Minibinder variants against a Paenibacillus PEP-utilising enzyme mobile domain-containing protein

The binder covered a mostly helical surface on the PEP-utilising enzyme mobile domain-containing protein from Paenibacillus. This surface combined nonpolar side chains (phenylalanine, leucine, isoleucine and proline) with a serine, histidines and several charged residues. The structures and outcomes described here were predictions from a structural model and were not verified by experiment.

Target sequence, possibly a single domain of the protein: MKSTYTGVAVNPGYVKARAYVVSDENTRPFTKGDILVVPYSHPRYSLMLFDAGGLVCETGAVMAHICIIAGEIGLPCLTQVADATRIADGSLIEVDSEKGEVRIVE

Starting binder sequence, 68 residues: MSKLEKQLRVMQLMKEKIREKKKDPKRAVRLFERLREAFDDYLKREFSPEEFEEIDRFMEENLEELKQ

Computed backbone of the complex, before any changes:
């Protein structure tokens, strides 16, 4: 099981918070401050970004719309994080844009 | 709420959130325009031409409010 994932920094920053992993099975309410973990850029996630503590995209260019929005609102953000949606929903994670890493803490 | 009414509410909430995040009207307008671009293909696909026109007018009204 991976404890560290790597990706490309879109916006600098560091955040430690619970992962909210988007899937059809995820019924847990999104909590303000959660790190939003998405499979790709889609406008349906845009409103959630305003309450998120960070953004992790499994796929997508640095200039994808959701990544651009994350940069505009100052949200720590990594993209191209392979297997990011396999992170267990609700796990405590760190997003470290300087290192390009998502680390599982719990 | 109808699908159209829900979408208008989403656009209004996004404008309110942008105002909270961006105190400078020029930066708020820029962010709203980026969101309009992100939604454009989705809205054109999911709504009739008449419905899209109504959403677009609403987005323009919200944009004008952000300029103030």
């Amino acid at each position: 099981m991976k404890s560290t994932y790597t990706g490309v920094a879109v916006n600098p920053g560091y955040v430690k918070a619970r992962a909210y992993v988007v899937s059809d099975e995820n019924t847990r309410p999104f909590t303000k401050g959660d790190i939003l973990v998405v499979p790709y850029s889609h406008p349906r996630y845009s409103l959630m970004l305003f309450d998120a503590g960070g953004l992790v995209c499994e796929t997508g260019a640095v200039m994808a719309h959701i990544c651009i929005i994350a940069g505009e609102i100052g949200l720590p953000c990594l993209t191209q994080v392979a297997d990011a949606t396999r992170i267990a929903d609700g796990s405590l994670i760190e997003v470290d844009s300087e290192k390009g890493e998502v680390r599982i803490v719990e | 709420m109808s699908k159209l009414e829900k979408q208008l509410r989403v656009m209004q909430l996004m404008k309110e959130k942008i105002r909270e995040k961006k105190k400078d009207p020029k930066r708020a307008v820029r962010l709203f325009e980026r969101l309009r671009e992100a939604f454009d293909d989705y809205l054109k696909r999911e709504f009739s031409p008449e419905e899209f026109e109504e959403i677009d007018r609403f987005m323009e009204e919200n944009l004008e409010e952000l300029k103030q």

The starting binder met the target with two helices and the loop between them. Helix 1 lay against target S46, L47, F50 and D51, and the loop reached target E72. Helix 2 ran from target E72 past F50, I69, I68 and H65 to P43 and H42. Each trial was made on the best design so far, called the incumbent, and was compared with it.

1. When I18V was introduced, the predicted result was much tighter binding. Binder I18, in helix 1, had rested against target F50, and the smaller valine kept that contact. Elsewhere, binder L31 gained a contact with target I73. Trimming one carbon while keeping a branched, nonpolar side chain may have let the helices settle more closely around F50. I18V was carried forward.

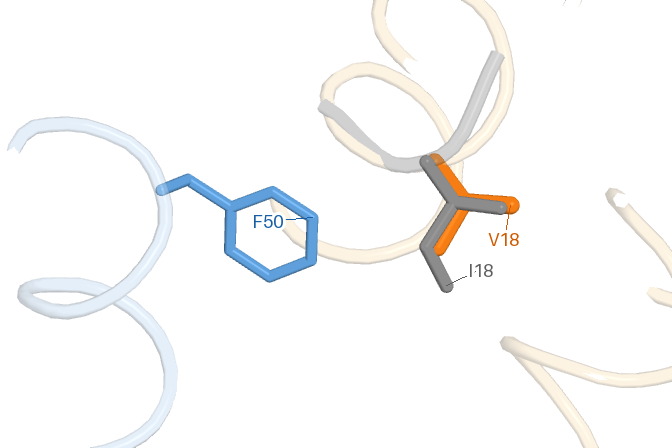
I18V beside target F50, with the old side chain in gray, the new one in orange and the target residue in blue. These views use one predicted model apiece and draw its polar contacts as dashes; the text goes by what most predictions agree on, which may be fewer bonds.

2. Versus the incumbent, K21I was predicted to bind far worse. Binder K21, at the end of helix 1, had lain against target F50 and I73, whereas the isoleucine variant could not be placed reliably on the target. Lysine can pack with its long, flexible carbon chain while leaving its charge in water, and a shorter, branched residue may have been unable to copy that arrangement. K21 was kept.

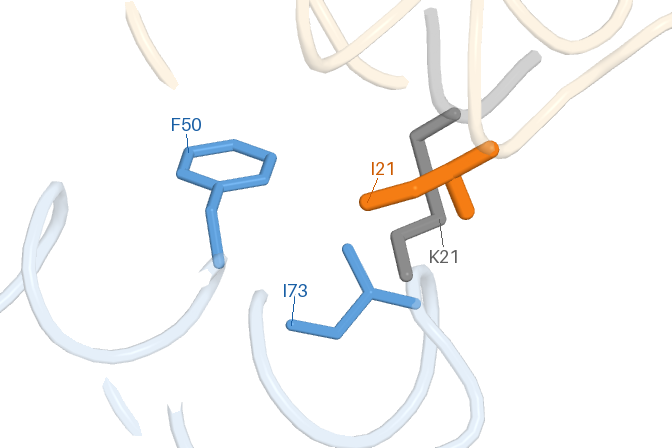
K21I, shown with target F50 and I73.

3. L31D/R34M likely disfavored complex formation, and by a wide margin. In helix 2, binder L31 had touched target F50, E72 and I73, and binder R34 had touched target I68. Neither replacement held a consistent contact, and the binder adopted a different pose. Aspartate plausibly suited a largely nonpolar site beside a glutamate poorly, but this trial alone could not separate the two mutations. The incumbent was unchanged.

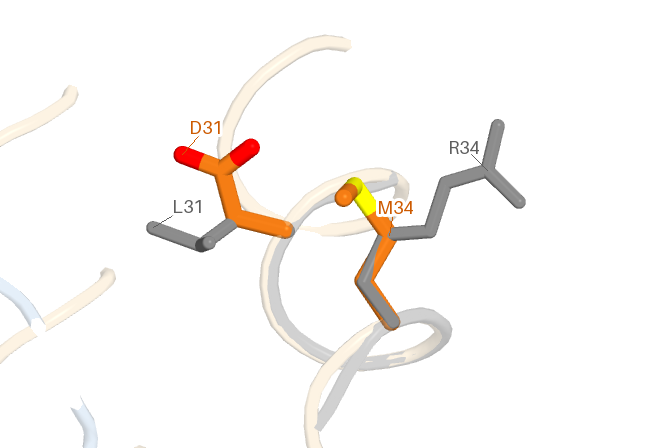
L31D/R34M, with the old binder laid onto the new pose and no target residue close enough to be drawn.

4. Against the target, the M14H variant performed far better than the incumbent in the model. Binder M14, in helix 1, had packed against target S46 and L47. Histidine stayed against L47 and added hydrogen bonds to S46 and to the L47 backbone. Its ring nitrogens probably satisfied polar groups that methionine had merely covered. M14H was carried forward alongside I18V.

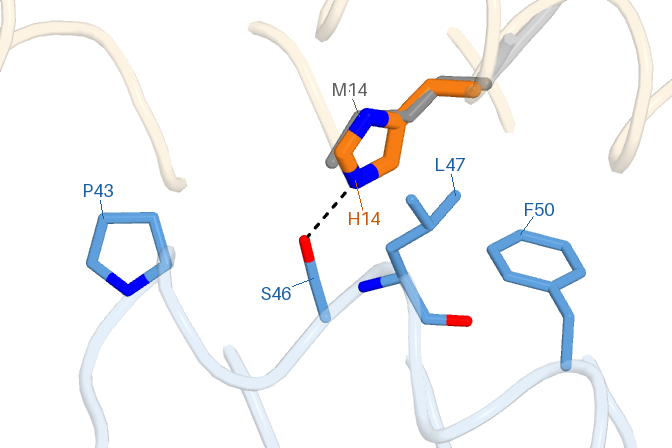
M14H among target P43, S46, L47 and F50.

5. Following L35I/F39W, the binder was predicted to bind more strongly. Both positions were in helix 2. Binder I35 met target F50 and I69, as leucine had. Binder W39 kept the phenylalanine's contact with target P43, extended to target R44 and formed a hydrogen bond with target S46, against which binder H14 now also packed. Tryptophan's larger ring and its NH group offered a plausible explanation, although neither mutation was tested alone and the gain belonged to the pair. The incumbent became M14H/I18V/L35I/F39W.

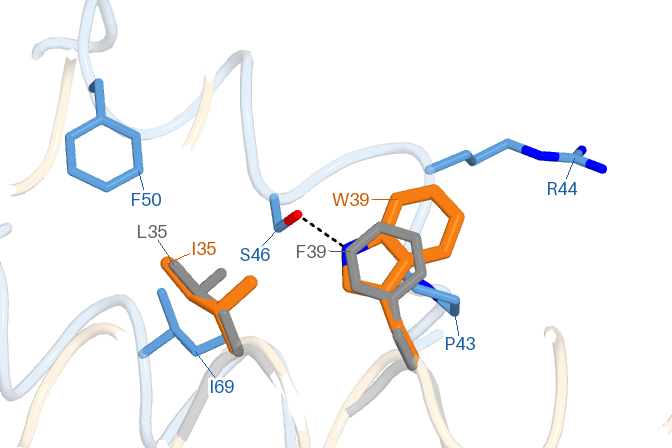
L35I/F39W, shown with target P43, R44, S46, F50 and I69.

6. The computed change in binding for L31A was a large decrease. Binder L31 had spanned target F50, E72 and I73, while alanine only grazed E72. Binder R34 picked up a contact with target E72, but binder H14 lost its hydrogen bond to the backbone of target L47. A methyl group probably left this site underfilled, with effects that reached the other helix. L31 was kept.

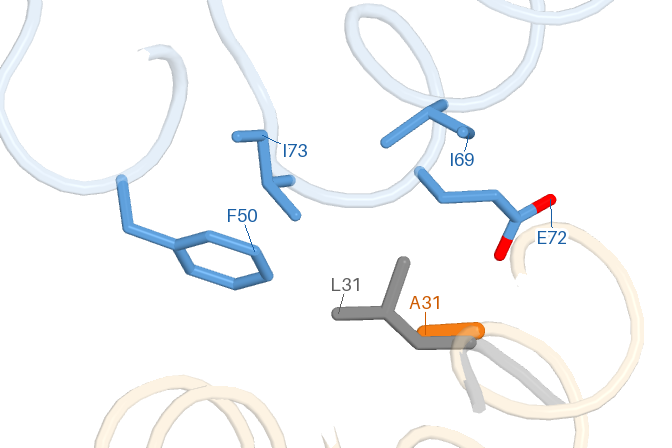
L31A, shown with target F50, I69, E72 and I73.

7. When R30K was introduced, predicted binding held about steady. Binder R30, in helix 2, had leaned on target E72 and formed a salt bridge with it, and lysine did both as well. A long, positively charged side chain seemed to serve here whichever group carried the charge. With no clear gain, the incumbent retained R30.

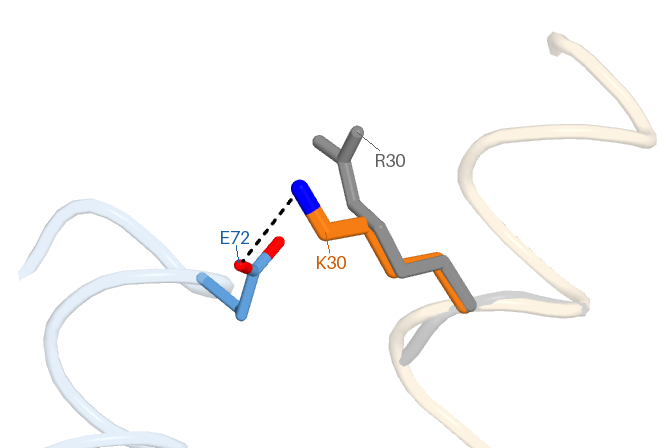
R30K next to target E72.

8. Versus the incumbent, K17M bound far worse in the model. Binder K17, in helix 1, had packed against target F50 and formed a salt bridge with target D51. No dependable bound arrangement emerged for the variant. Methionine resembles lysine in length and flexibility but has no charge, so losing the pairing with D51 was a likely cause. The mutation was dropped.

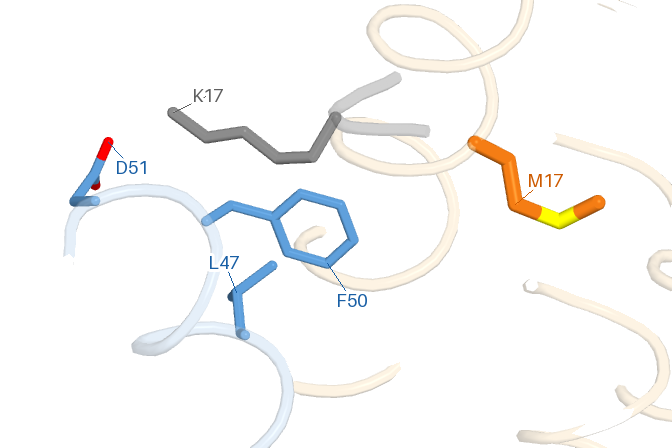
K17M, with the variant laid onto the earlier design's pose near target L47, F50 and D51.

9. L31M likely disfavored complex formation to a large degree. Methionine at binder position 31 reached target F50, E72 and I73, just as leucine had, so the contacts did not explain the result. One possibility was that an unbranched, more flexible chain fitted less snugly and cost more to hold in place. The incumbent kept its leucine.

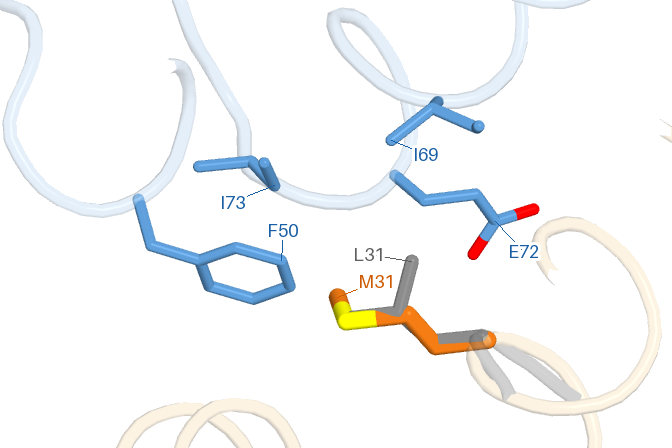
L31M among target F50, I69, E72 and I73.

10. Against the target, the K17I/W39I variant was predicted to perform far worse than the incumbent. It removed the binder lysine that had engaged target F50 and D51, along with the tryptophan that had covered target P43 and R44 and hydrogen-bonded to S46. The variant's position on the target was too uncertain to assign new contacts. Isoleucine can supply neither a salt bridge nor a side-chain hydrogen bond, so either mutation or both could have contributed. Neither was carried forward.

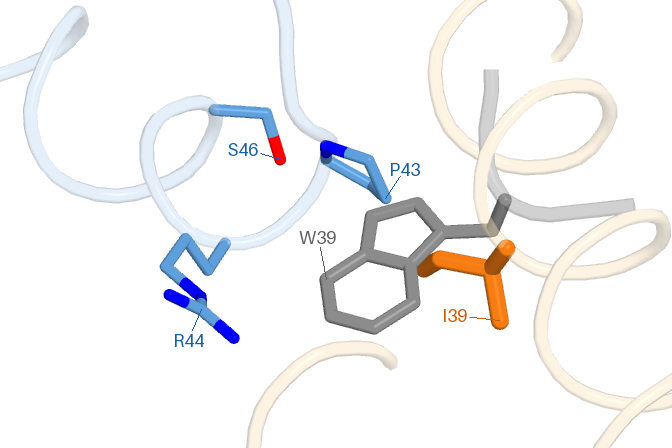
W39I, with the variant laid onto the earlier design's pose near target P43, R44 and S46.

11. Following K17F/K21Q, the binder was expected to bind much more weakly. Both helix 1 lysines had rested on target F50, with binder K17 also pairing with target D51 and binder K21 touching target I73. The model found no trustworthy placement for the variant. This agreed with trials 2 and 8 and suggested that aromatic or neutral polar residues were poor substitutes for these lysines, though each mutation's share was unknown. Both lysines stayed.

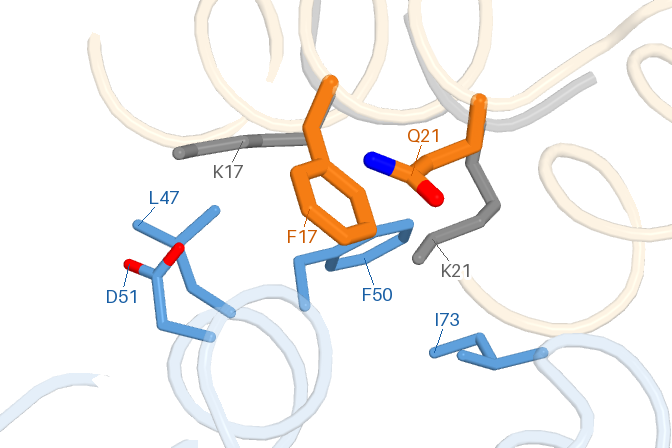
K17F/K21Q, with the variant laid onto the earlier design's pose near target L47, F50, D51 and I73.

12. For H14F, the computed change in binding was a large decrease. Phenylalanine still packed against target S46 and L47 and also reached F50, but it could not make the hydrogen bonds of binder H14 to S46 and the L47 backbone. Binder W39 lost its hydrogen bond to target S46 too. Since methionine had also fared much worse than histidine, this site appeared to reward hydrogen bonding over extra nonpolar contact. H14 was kept.

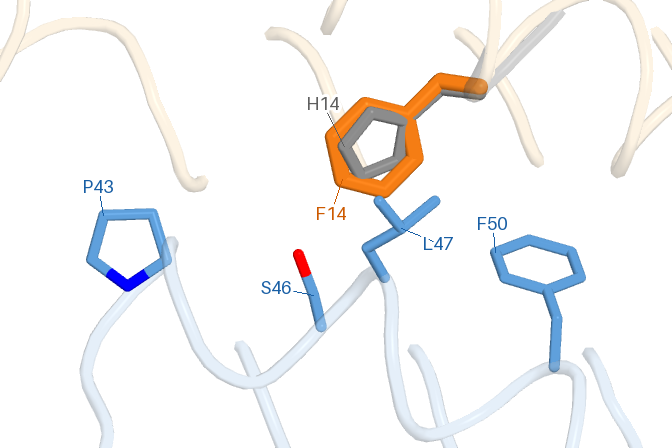
H14F among target P43, S46, L47 and F50.

13. When K22F was introduced, modelled binding stayed about the same. Binder K22, in the loop, had hydrogen-bonded to the backbone of target E72, a residue that phenylalanine only brushed. Neighboring binder K21 gained a hydrogen bond to the backbone of target I73 and came away from target F50. The changes may have offset each other, or the original loop contact may have counted for little. The incumbent stood.

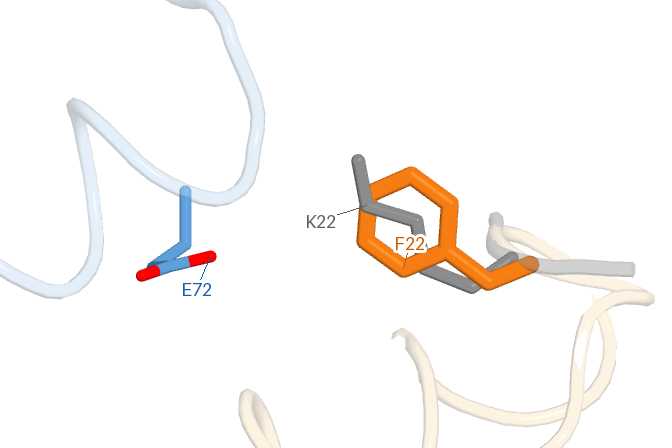
K22F next to target E72.

14. Versus the incumbent, R34M was predicted to bind about equally well. Methionine preserved the contact of binder R34 with target I68 and added one with target E72. Binder K22 gained packing and a salt bridge with that glutamate, while binder R30 stopped packing against it. The charge at position 34 thus seemed dispensable, which pointed to L31D as the likelier cause of the loss in trial 3, although that trial used an earlier incumbent. R34M was not adopted.

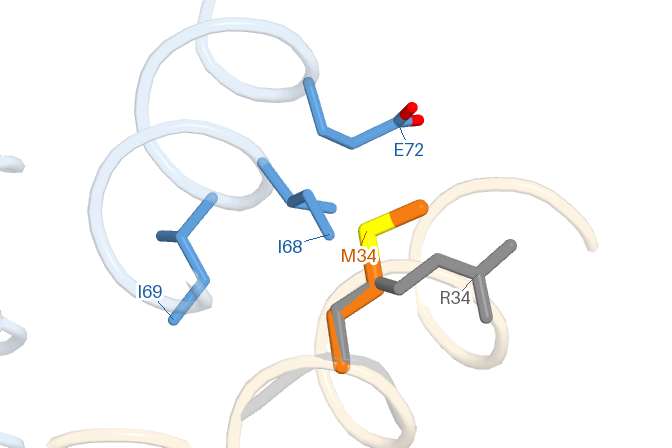
R34M, shown with target I68, I69 and E72.

15. L13E likely left complex formation essentially unaffected. Binder L13, in helix 1, had touched target L47, and glutamate maintained the contact. Its carbon chain may have provided enough packing while the carboxylate faced water, as can happen at the rim of an interface. The incumbent retained L13.

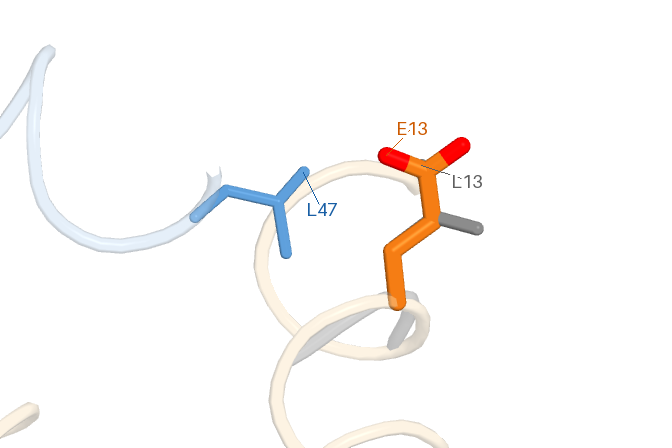
L13E next to target L47.

16. Against the target, the L31V variant performed worse than the incumbent in the model. Valine held on to target F50 and I73 but lacked the contact that binder L31 had made with target E72. The predicted loss was smaller than with alanine or methionine, suggesting that a branched, nonpolar side chain suited this site and that leucine's extra reach completed the fit. L31V was dropped.

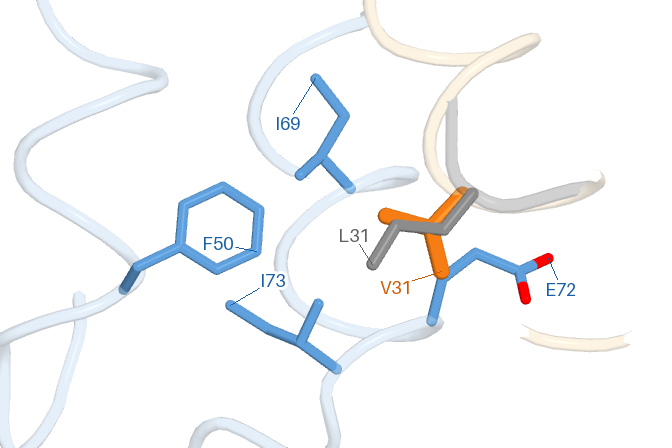
L31V, shown with target F50, I69, E72 and I73.

The best design overall was M14H/I18V/L35I/F39W, the incumbent from trial 5 onward. It was predicted to bind far better than the starting design, and its interface was modelled with confidence.

Final binder sequence: MSKLEKQLRVMQLHKEKVREKKKDPKRAVRLFERIREAWDDYLKREFSPEEFEEIDRFMEENLEELKQ

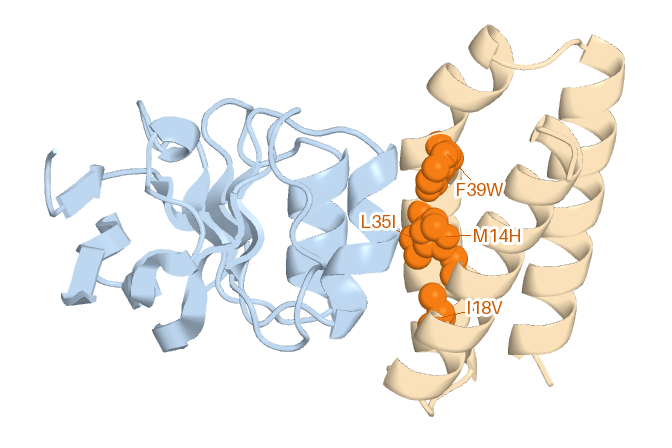
The whole final complex, with the target in pale blue, the binder in pale orange and the side chains of M14H/I18V/L35I/F39W as orange spheres.

The predictions favored a binder that surrounded target F50 with closely fitting side chains and met the nearby polar groups with suitable partners. On helix 1, that meant histidine at 14 to hydrogen-bond with target S46 and the L47 backbone, lysine at 17 to pair with target D51, a compact valine at 18, and lysine at 21 across target F50 and I73. On helix 2, it meant leucine at 31 against target F50, E72 and I73. Isoleucine at 35 and tryptophan at 39 were favored as a pair, the former on target F50 and I69 and the latter on target P43, R44 and S46.

Binder positions 13, 22, 30 and 34 each tolerated the single substitution tried, although position 30 was tested only with its positive charge preserved. The predictions argued against uncharged replacements for binder K17 or K21, nonpolar residues at 14, a return to isoleucine at 18, and smaller, unbranched or probably acidic side chains at 31.